The site on the fibronectin type-III domain of human Contactin-4 posed a mixed chemical problem: exposed aromatic and aliphatic side chains lay among serines, acidic residues and strand edges with free hydrogen-bonding groups. A series of nanobody variants was ranked against it. None was made or assayed, and all structures and outcomes were computed.

Target: PPSQPPGNIIWNSSDSKIILNWDQVKALDNESEVKGYKVLYRWNRQSSTSVIETNKTSVELSLPFDEDYIIEIKPFSDGGDGSSSEQIRIPKISNA

Starting nanobody: EVQLVESGGGLVQPGGSLTLSCAASGSTSGIQDMAWYRQAPGKKRELVAGINRAGSATYMDSVKGRFTISRDNAKNSVYLQMNSLRAEDTAVYYCAALKPLISILSAYWGQGTLVTVSS

This is the structural model for those sequences.
């Protein structure tokens, strides 16, 4: 599996949606090519993790606005799931 | 497209109970999280309870011990049992469902059902 986690994860909010972007993970020599990414999210530390898959380095989240979300991103390949990023907290967004 | 239809709201006396139901129809495969939100007049919408596909639930502090969320994955339905109701529970209650698509997590909302707690 890919040994390097995704880097430079940034998020922006627009029109009540969250857009995450990150740098492509490059497989090391002797690792299978990265097929895509799994974006793991949960509402707080106590809830179970849910998963969104993408073959891009971006994902759009239409999240309800009244909870903090905790996000991790990991690459995957034919060899399995790779290393997760550090946790990113998307704070509760107040509707103005 | 996912359609959510709430039912079970009404007028109830303090201390009473209600059960809210929400049924999802349409393109329901892949629905992951389901939740109940509420919005009282002049207030922001707030999460009341949420439940993931595995049945793990979370609750806002003021309803813990009084409300129970549950779901029936075969029927794509989520329920909220509300006991020991108080005047401050008066609100329109909304059902929500989250469905992951490739590269997108989509949220779907019902139209709401009114719960009034009054003597």
């Amino acid at each position: 599996p890919p040994s390097q986690p995704p880097g430079n994860i940034i998020w922006n909010s627009s029109d009540s949606k969250i857009i995450l972007n990150w740098d492509q993970v490059k497989a090391l020599d002797n690792e299978s090519e990265v097929k895509g990414y799994k974006v793991l999210y949960r509402w707080n530390r106590q809830s179970s993790t849910s998963v969104i898959e993408t073959n891009k380095t971006s994902v759009e989240l239409s999240l309800p606005f009244d909870e903090d979300y905790i996000i991790e991103i990991k690459p995957f390949s034919d060899g399995g799931d790779g290393s997760s990023s550090e946790q990113i907290r998307i704070p509760k967004i107040s509707n103005a | 497209e996912v359609q959510l239809v709430e039912s079970g709201g009404g007028l109830v006396q303090p201390g009473g109970s209600l059960t809210l139901s929400c049924a999802a129809s349409g393109s329901t495969s892949g629905i992951q999280d389901m939740a109940w939100y509420r919005q009282a007049p002049g207030k922001k919408r707030e999460l009341v309870a949420g439940i993931n596909r595995a049945g793990s639930a979370t609750y806002m502090d003021s309803v813990k011990g009084r409300f129970t969320i549950s779901r029936d994955n075969a029927k794509n339905s989520v329920y909220l049992q509300m006991n020991s109701l108080r005047a401050e529970d008066t609100a329109v209650y909304y059902c929500a469902a989250l469905k992951p698509l490739i590269s997108i997590l989509s949220a779907y909302w019902g139209q709401g059902t009114l719960v009034t707690v009054s003597s």

Numbering is sequential along each chain, not an antibody scheme, and residues are the binder's unless assigned to the target. Each round modified the parent, the best design so far, and its substitutions were dropped unless described as kept.

## Round 1

D33L, I102K and A107S were predicted to weaken binding. In CDR1, D33 had hydrogen-bonded to target Y41 and S50, which leucine cannot do. In CDR3, I102 had grazed target E53, and A107 had rested on target S62. The variant could not be placed reliably, leaving its contacts unknown.

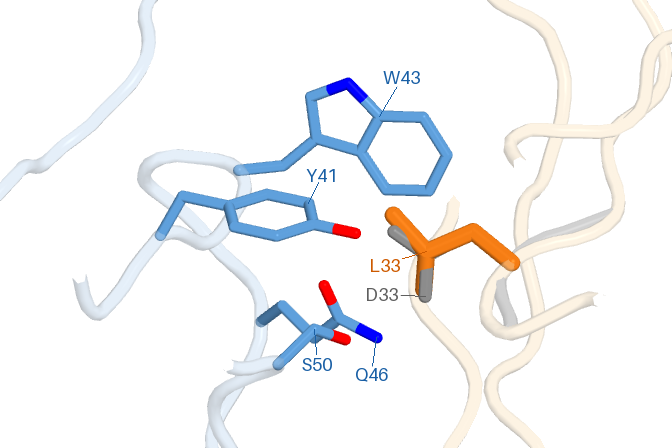
D33L near target Y41, W43 and S50, with the old side chain gray, the new one orange and target residues blue. Only one of the repeated predictions is pictured each time, with dashes for its possible hydrogen bonds; a bond that most other predictions lack is treated as absent in the text.

## Round 2

With Q32W, D33S and I104R, the nanobody was predicted to bind far worse, and its position was uncertain. Q32 and I104 had made only marginal contacts, so suspicion fell on serine, probably too short to replace the hydrogen bonds of D33.

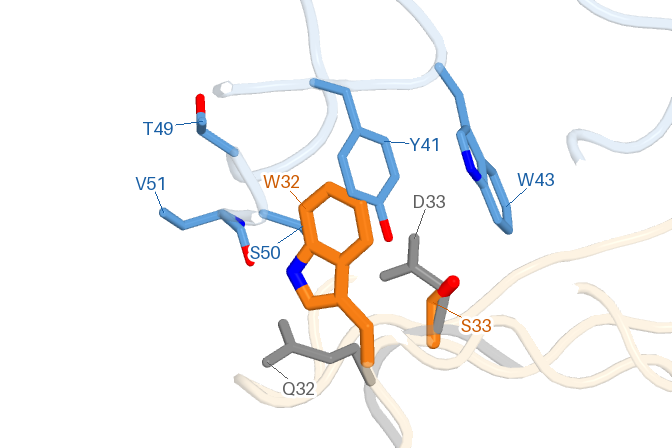
Q32W and D33S overlaid on the parent's pose, near target Y41, W43 and S50.

## Round 3

D33M, I104K and A107Y were predicted to destabilize the complex severely. No dependable model emerged, but methionine removed the carboxylate that had engaged target Y41 and S50, and tyrosine may have crowded target S62.

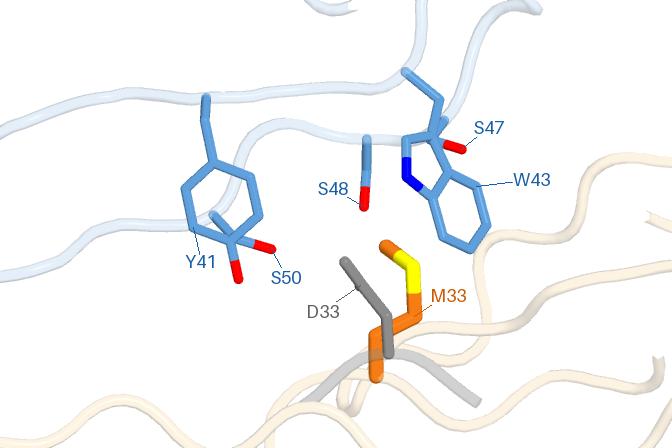
D33M beside target Y41, W43 and S50.

## Round 4

The combination of N52H, S103R and L105F was predicted to be very harmful. N52 in CDR2 had hydrogen-bonded to target S48. In CDR3, S103 and L105 had paired with the target's backbone, with the leucine nestled among target Y41, I52, L61 and L63. Larger residues may not have fitted, though the new geometry was unresolved.

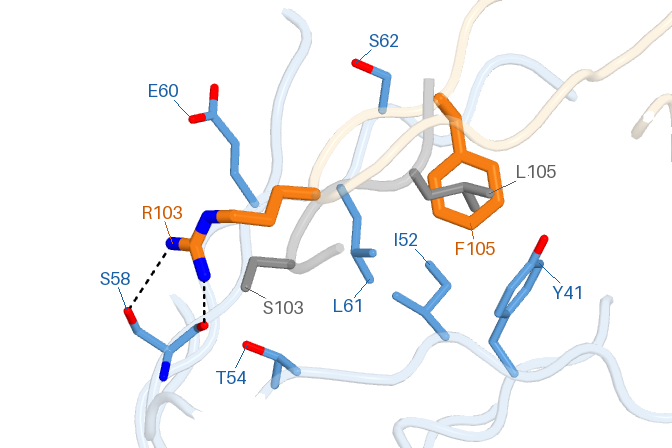
L105F and S103R near target Y41, I52, T54 and L61.

## Round 5

T58S and S103G were predicted to be harmless but brought no gain, so the parent stayed. S58 still leaned on target W43. G103 lost the hydrogen bond to target T54 but retained backbone bonds to target E53 and E60, suggesting that the serine hydroxyl was dispensable.

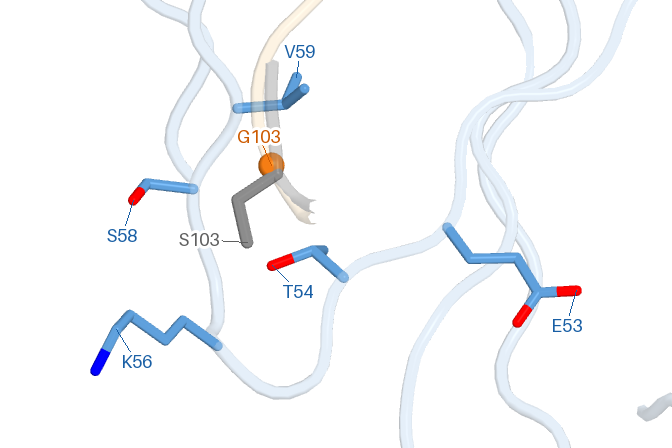
S103G beside target E53 and T54.

## Round 6

P100A and S106A, both in CDR3, were predicted to strengthen binding greatly and were kept. The contacts did not explain this. P100 had rested against target I52, whereas A100 only brushed target V51 and I52, and position 106 still grazed target S62. Removing the proline ring may have let the loop relax, but neither substitution was tried alone.

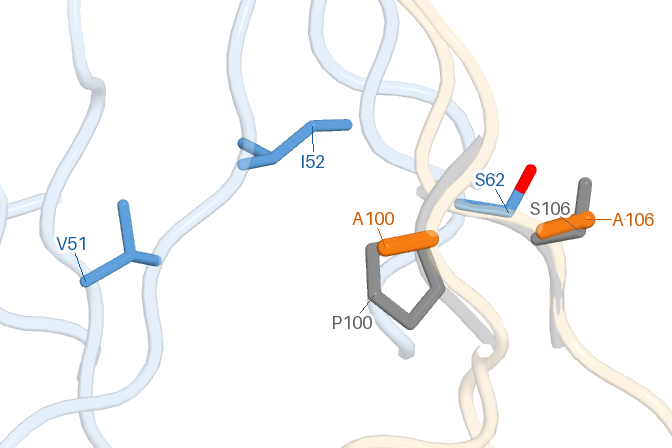
P100A and S106A with target V51, I52 and S62.

## Round 7

D33P, A54K and L98V were predicted to weaken binding sharply. A54 and L98 had touched the target only lightly, while D33 had bonded to target Y41 and S50. Proline cannot supply those bonds and may have distorted CDR1, although no trustworthy structure showed this.

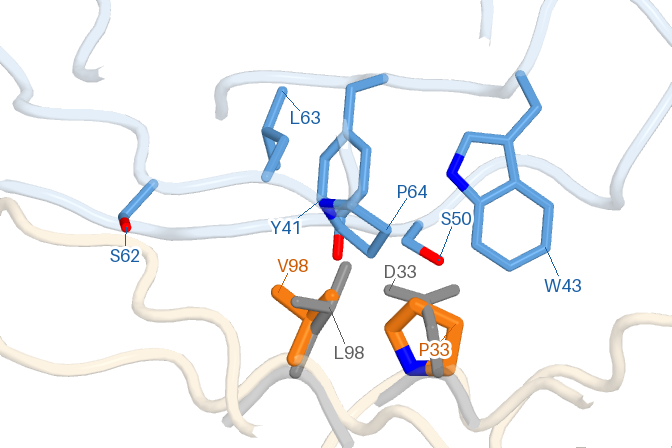
D33P and L98V near target Y41, W43, S50 and L63.

## Round 8

The variant carrying N52E and S103K was predicted to bind much worse and lacked a clear binding mode. Glutamate put a longer, charged group where asparagine had bonded to target S48. Lysine added bulk where the backbone had lain against target E53 and E60. Either could have been responsible.

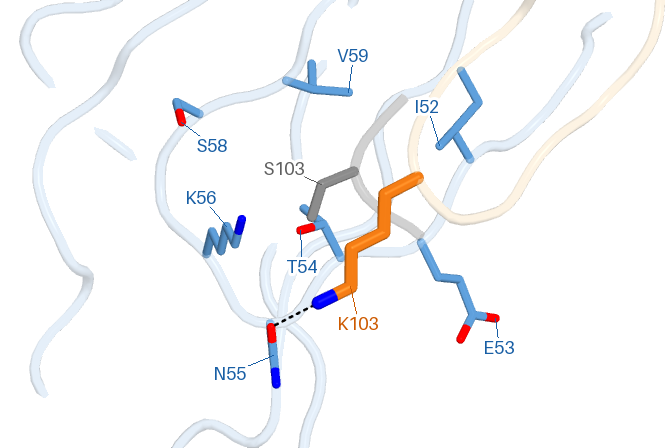
S103K beside target E53, T54 and K56.

## Round 9

A57S, S103L and I104L were predicted to be strongly destabilizing, and the variant's placement was unreliable. A57 had skimmed target Q46, and I104 had skimmed target I52, V59 and E60. As both changed conservatively, leucine disturbing the backbone pairing at 103 seemed the likelier cause.

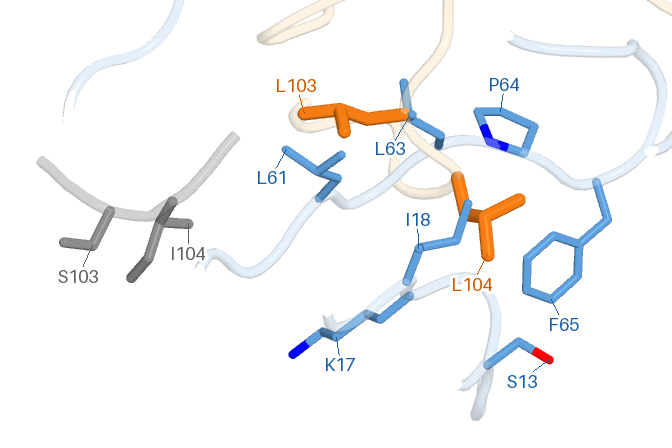
S103L and I104L overlaid on the parent's pose, with target L61, L63 and P64.

## Round 10

Q32L, S103G and A106T were predicted to be helpful and were kept. L32 settled against target Y41 and S50, which glutamine had scarcely reached. G103 preserved its backbone pairing, and T106 remained peripheral. Elsewhere, L98 closed on target L63, and A107 gained a backbone bond to target S62 as L105 lost one. Since S103G had appeared in a neutral variant, closer packing at 32 was a plausible but unproven source of the gain.

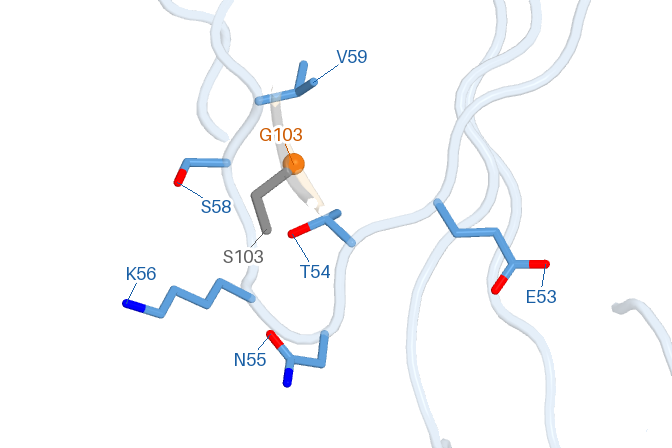
S103G near target E53, T54 and V59.

## Round 11

G103N, I104V and L105I were predicted to weaken binding greatly, leaving no credible arrangement of the complex. This stretch had paired with target E53, E60 and S62. Isoleucine branches nearer the backbone than leucine and may have fitted the hydrophobic patch poorly, while asparagine added bulk at 103.

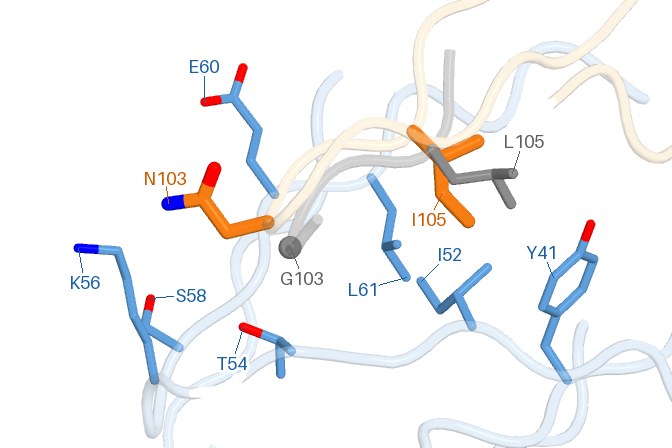
L105I and G103N near target Y41, I52, T54 and L61.

## Round 12

Together, D33S, A100S and L105V were predicted to be very harmful. The new contacts could not be established. Shorter side chains at 33 and 105 probably withdrew from target Y41, which both had touched, and serine brought a hydroxyl to where A100 now met target I52.

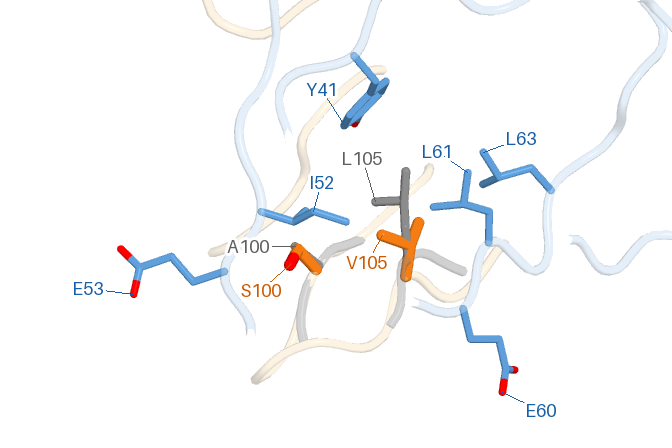
L105V and A100S overlaid on the parent's pose, near target Y41, I52 and L63.

## Round 13

With N52Q, I102R and L105K, the design was predicted to bind far worse and could not be positioned with confidence. Burying lysine's charge among target Y41, I52, L61 and L63 would probably be costly. Glutamine may also have overshot target S48, whereas I102 had little contact to lose.

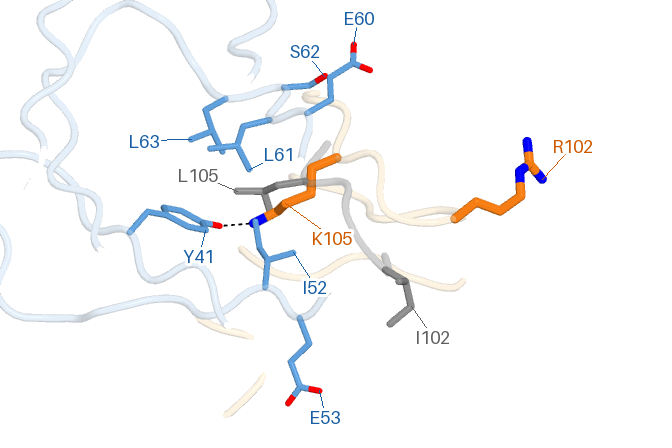
L105K and I102R with target Y41, I52, E53 and L61.

## Round 14

L32F, L98F and A107S were predicted to destabilize the complex markedly. F32 still lay on target Y41 and S50, and S107 hydrogen-bonded to target S62 through its side chain instead of its backbone. F98 retained target L63 but exchanged target W43 for P64. D33 lost its packing against target Y41, and N52 and S56 lost bonds to the target's backbone, suggesting that the larger rings had shifted the binder.

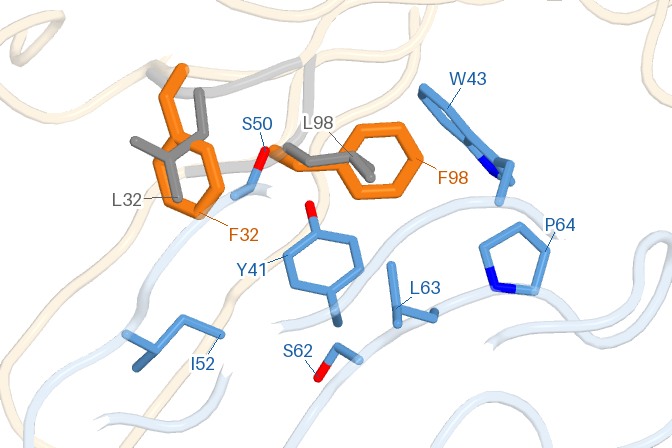
L98F and L32F near target Y41, W43, S50 and P64.

## Round 15

L32N, L101T and I104R were predicted to stabilize the complex and were kept. N32 stayed against target S50 and added hydrogen bonds to target Y41 and the backbone of target V51. R104 formed a salt bridge with target E60, which isoleucine had merely brushed, and T101 remained marginal. Framework K44 gained a bond to the backbone of target S94, while A100 loosened from target I52.

The new polar contacts probably helped, though none was isolated. The presence of I104R here also suggested that the other substitutions had caused the decline in round 2.

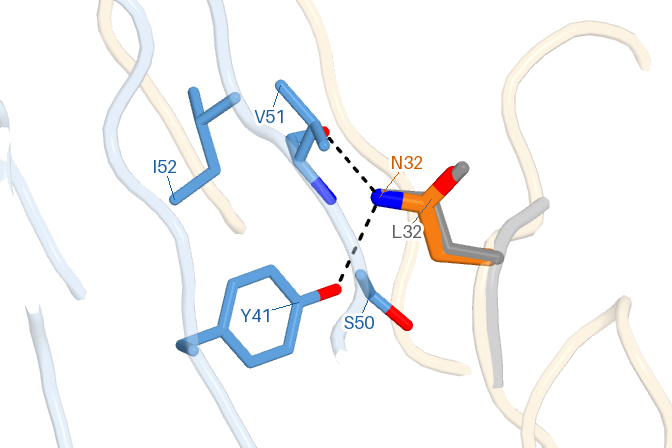
L32N beside target Y41, S50 and V51.

## Round 16

A35I and G103Y were predicted to weaken binding substantially. I35 still touched target W43, and Y103 held its backbone bonds while adding contact with target T54 and K56. However, K44 lost target S94, and T58 lost target N44 and Q46. The extra bulk may have been accommodated locally at the expense of the wider fit.

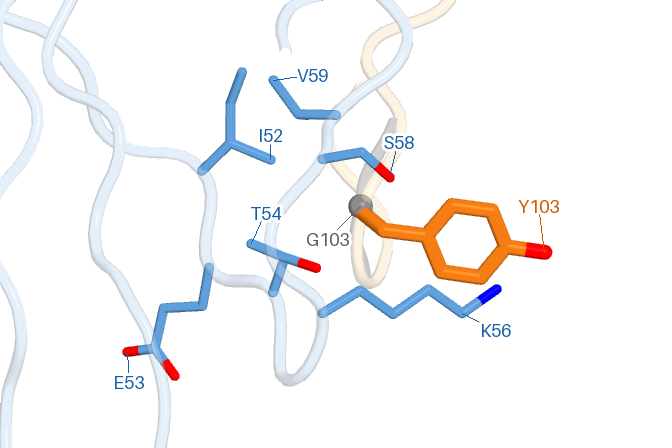
G103Y near target E53, T54 and K56.

## Round 17

D33Q, N52H and L105Y were predicted to be highly harmful. They altered the hydrogen-bond partners of target Y41, S50 and S48, and put a large ring with a hydroxyl in leucine's hydrophobic seat. No reliable structure was available to separate these effects.

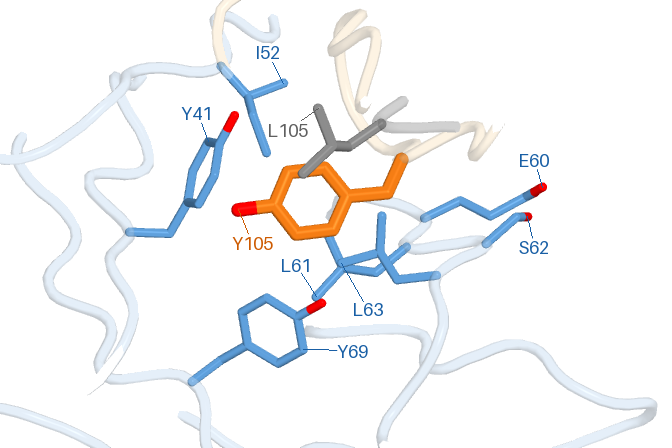
L105Y overlaid on the parent's pose, among target Y41, I52, L61 and L63.

## Round 18

The nanobody bearing N32Y, D33E and I102T was predicted to bind much worse, with its orientation undetermined. I102 had been peripheral, but N32 and D33 had both hydrogen-bonded to target Y41. Glutamate preserved the charge, yet its extra length, or the neighbouring tyrosine's bulk, may have broken that network.

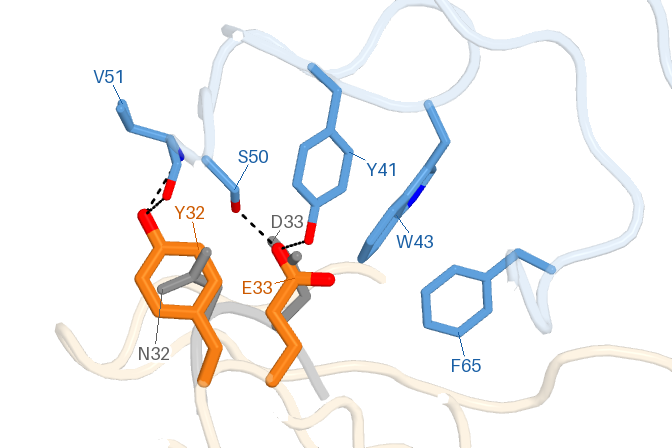
D33E and N32Y near target Y41, W43, S50 and V51.

## What the predictions favored

The best design came from round 15 and was predicted to bind far better than the start. It carried Q32N, P100A, L101T, S103G, I104R and S106T.

Final nanobody: EVQLVESGGGLVQPGGSLTLSCAASGSTSGINDMAWYRQAPGKKRELVAGINRAGSATYMDSVKGRFTISRDNAKNSVYLQMNSLRAEDTAVYYCAALKATIGRLTAYWGQGTLVTVSS

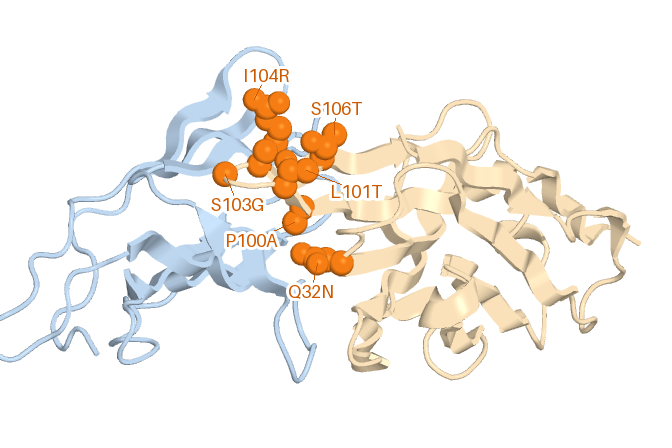
The final complex, with the target pale blue, the binder pale orange and side chains that differ from the start as orange spheres.

In its confidently modelled interface, G103, L105 and A107 paired with the backbone of target E53, E60 and S62. A35, L47, T58 and L98 surrounded target W43. Framework Y37 and W109 covered target P64, and R45 formed a salt bridge with target D66.

The predictions favored leucine at 105 for the hydrophobic patch, and short polar side chains for target Y41, S50 and S48: aspartate at 33 and asparagine at 32 and 52. They also favored glycine or serine at 103, arginine at 104 opposite target E60, and alanine at 100 together with alanine or threonine at 106.

The changes to avoid were replacing D33, N52 or L105, enlarging 103 beyond serine, and adding bulk at 35 or 98. Every variant that did so was predicted to bind worse, although each carried other substitutions that may have shared the blame.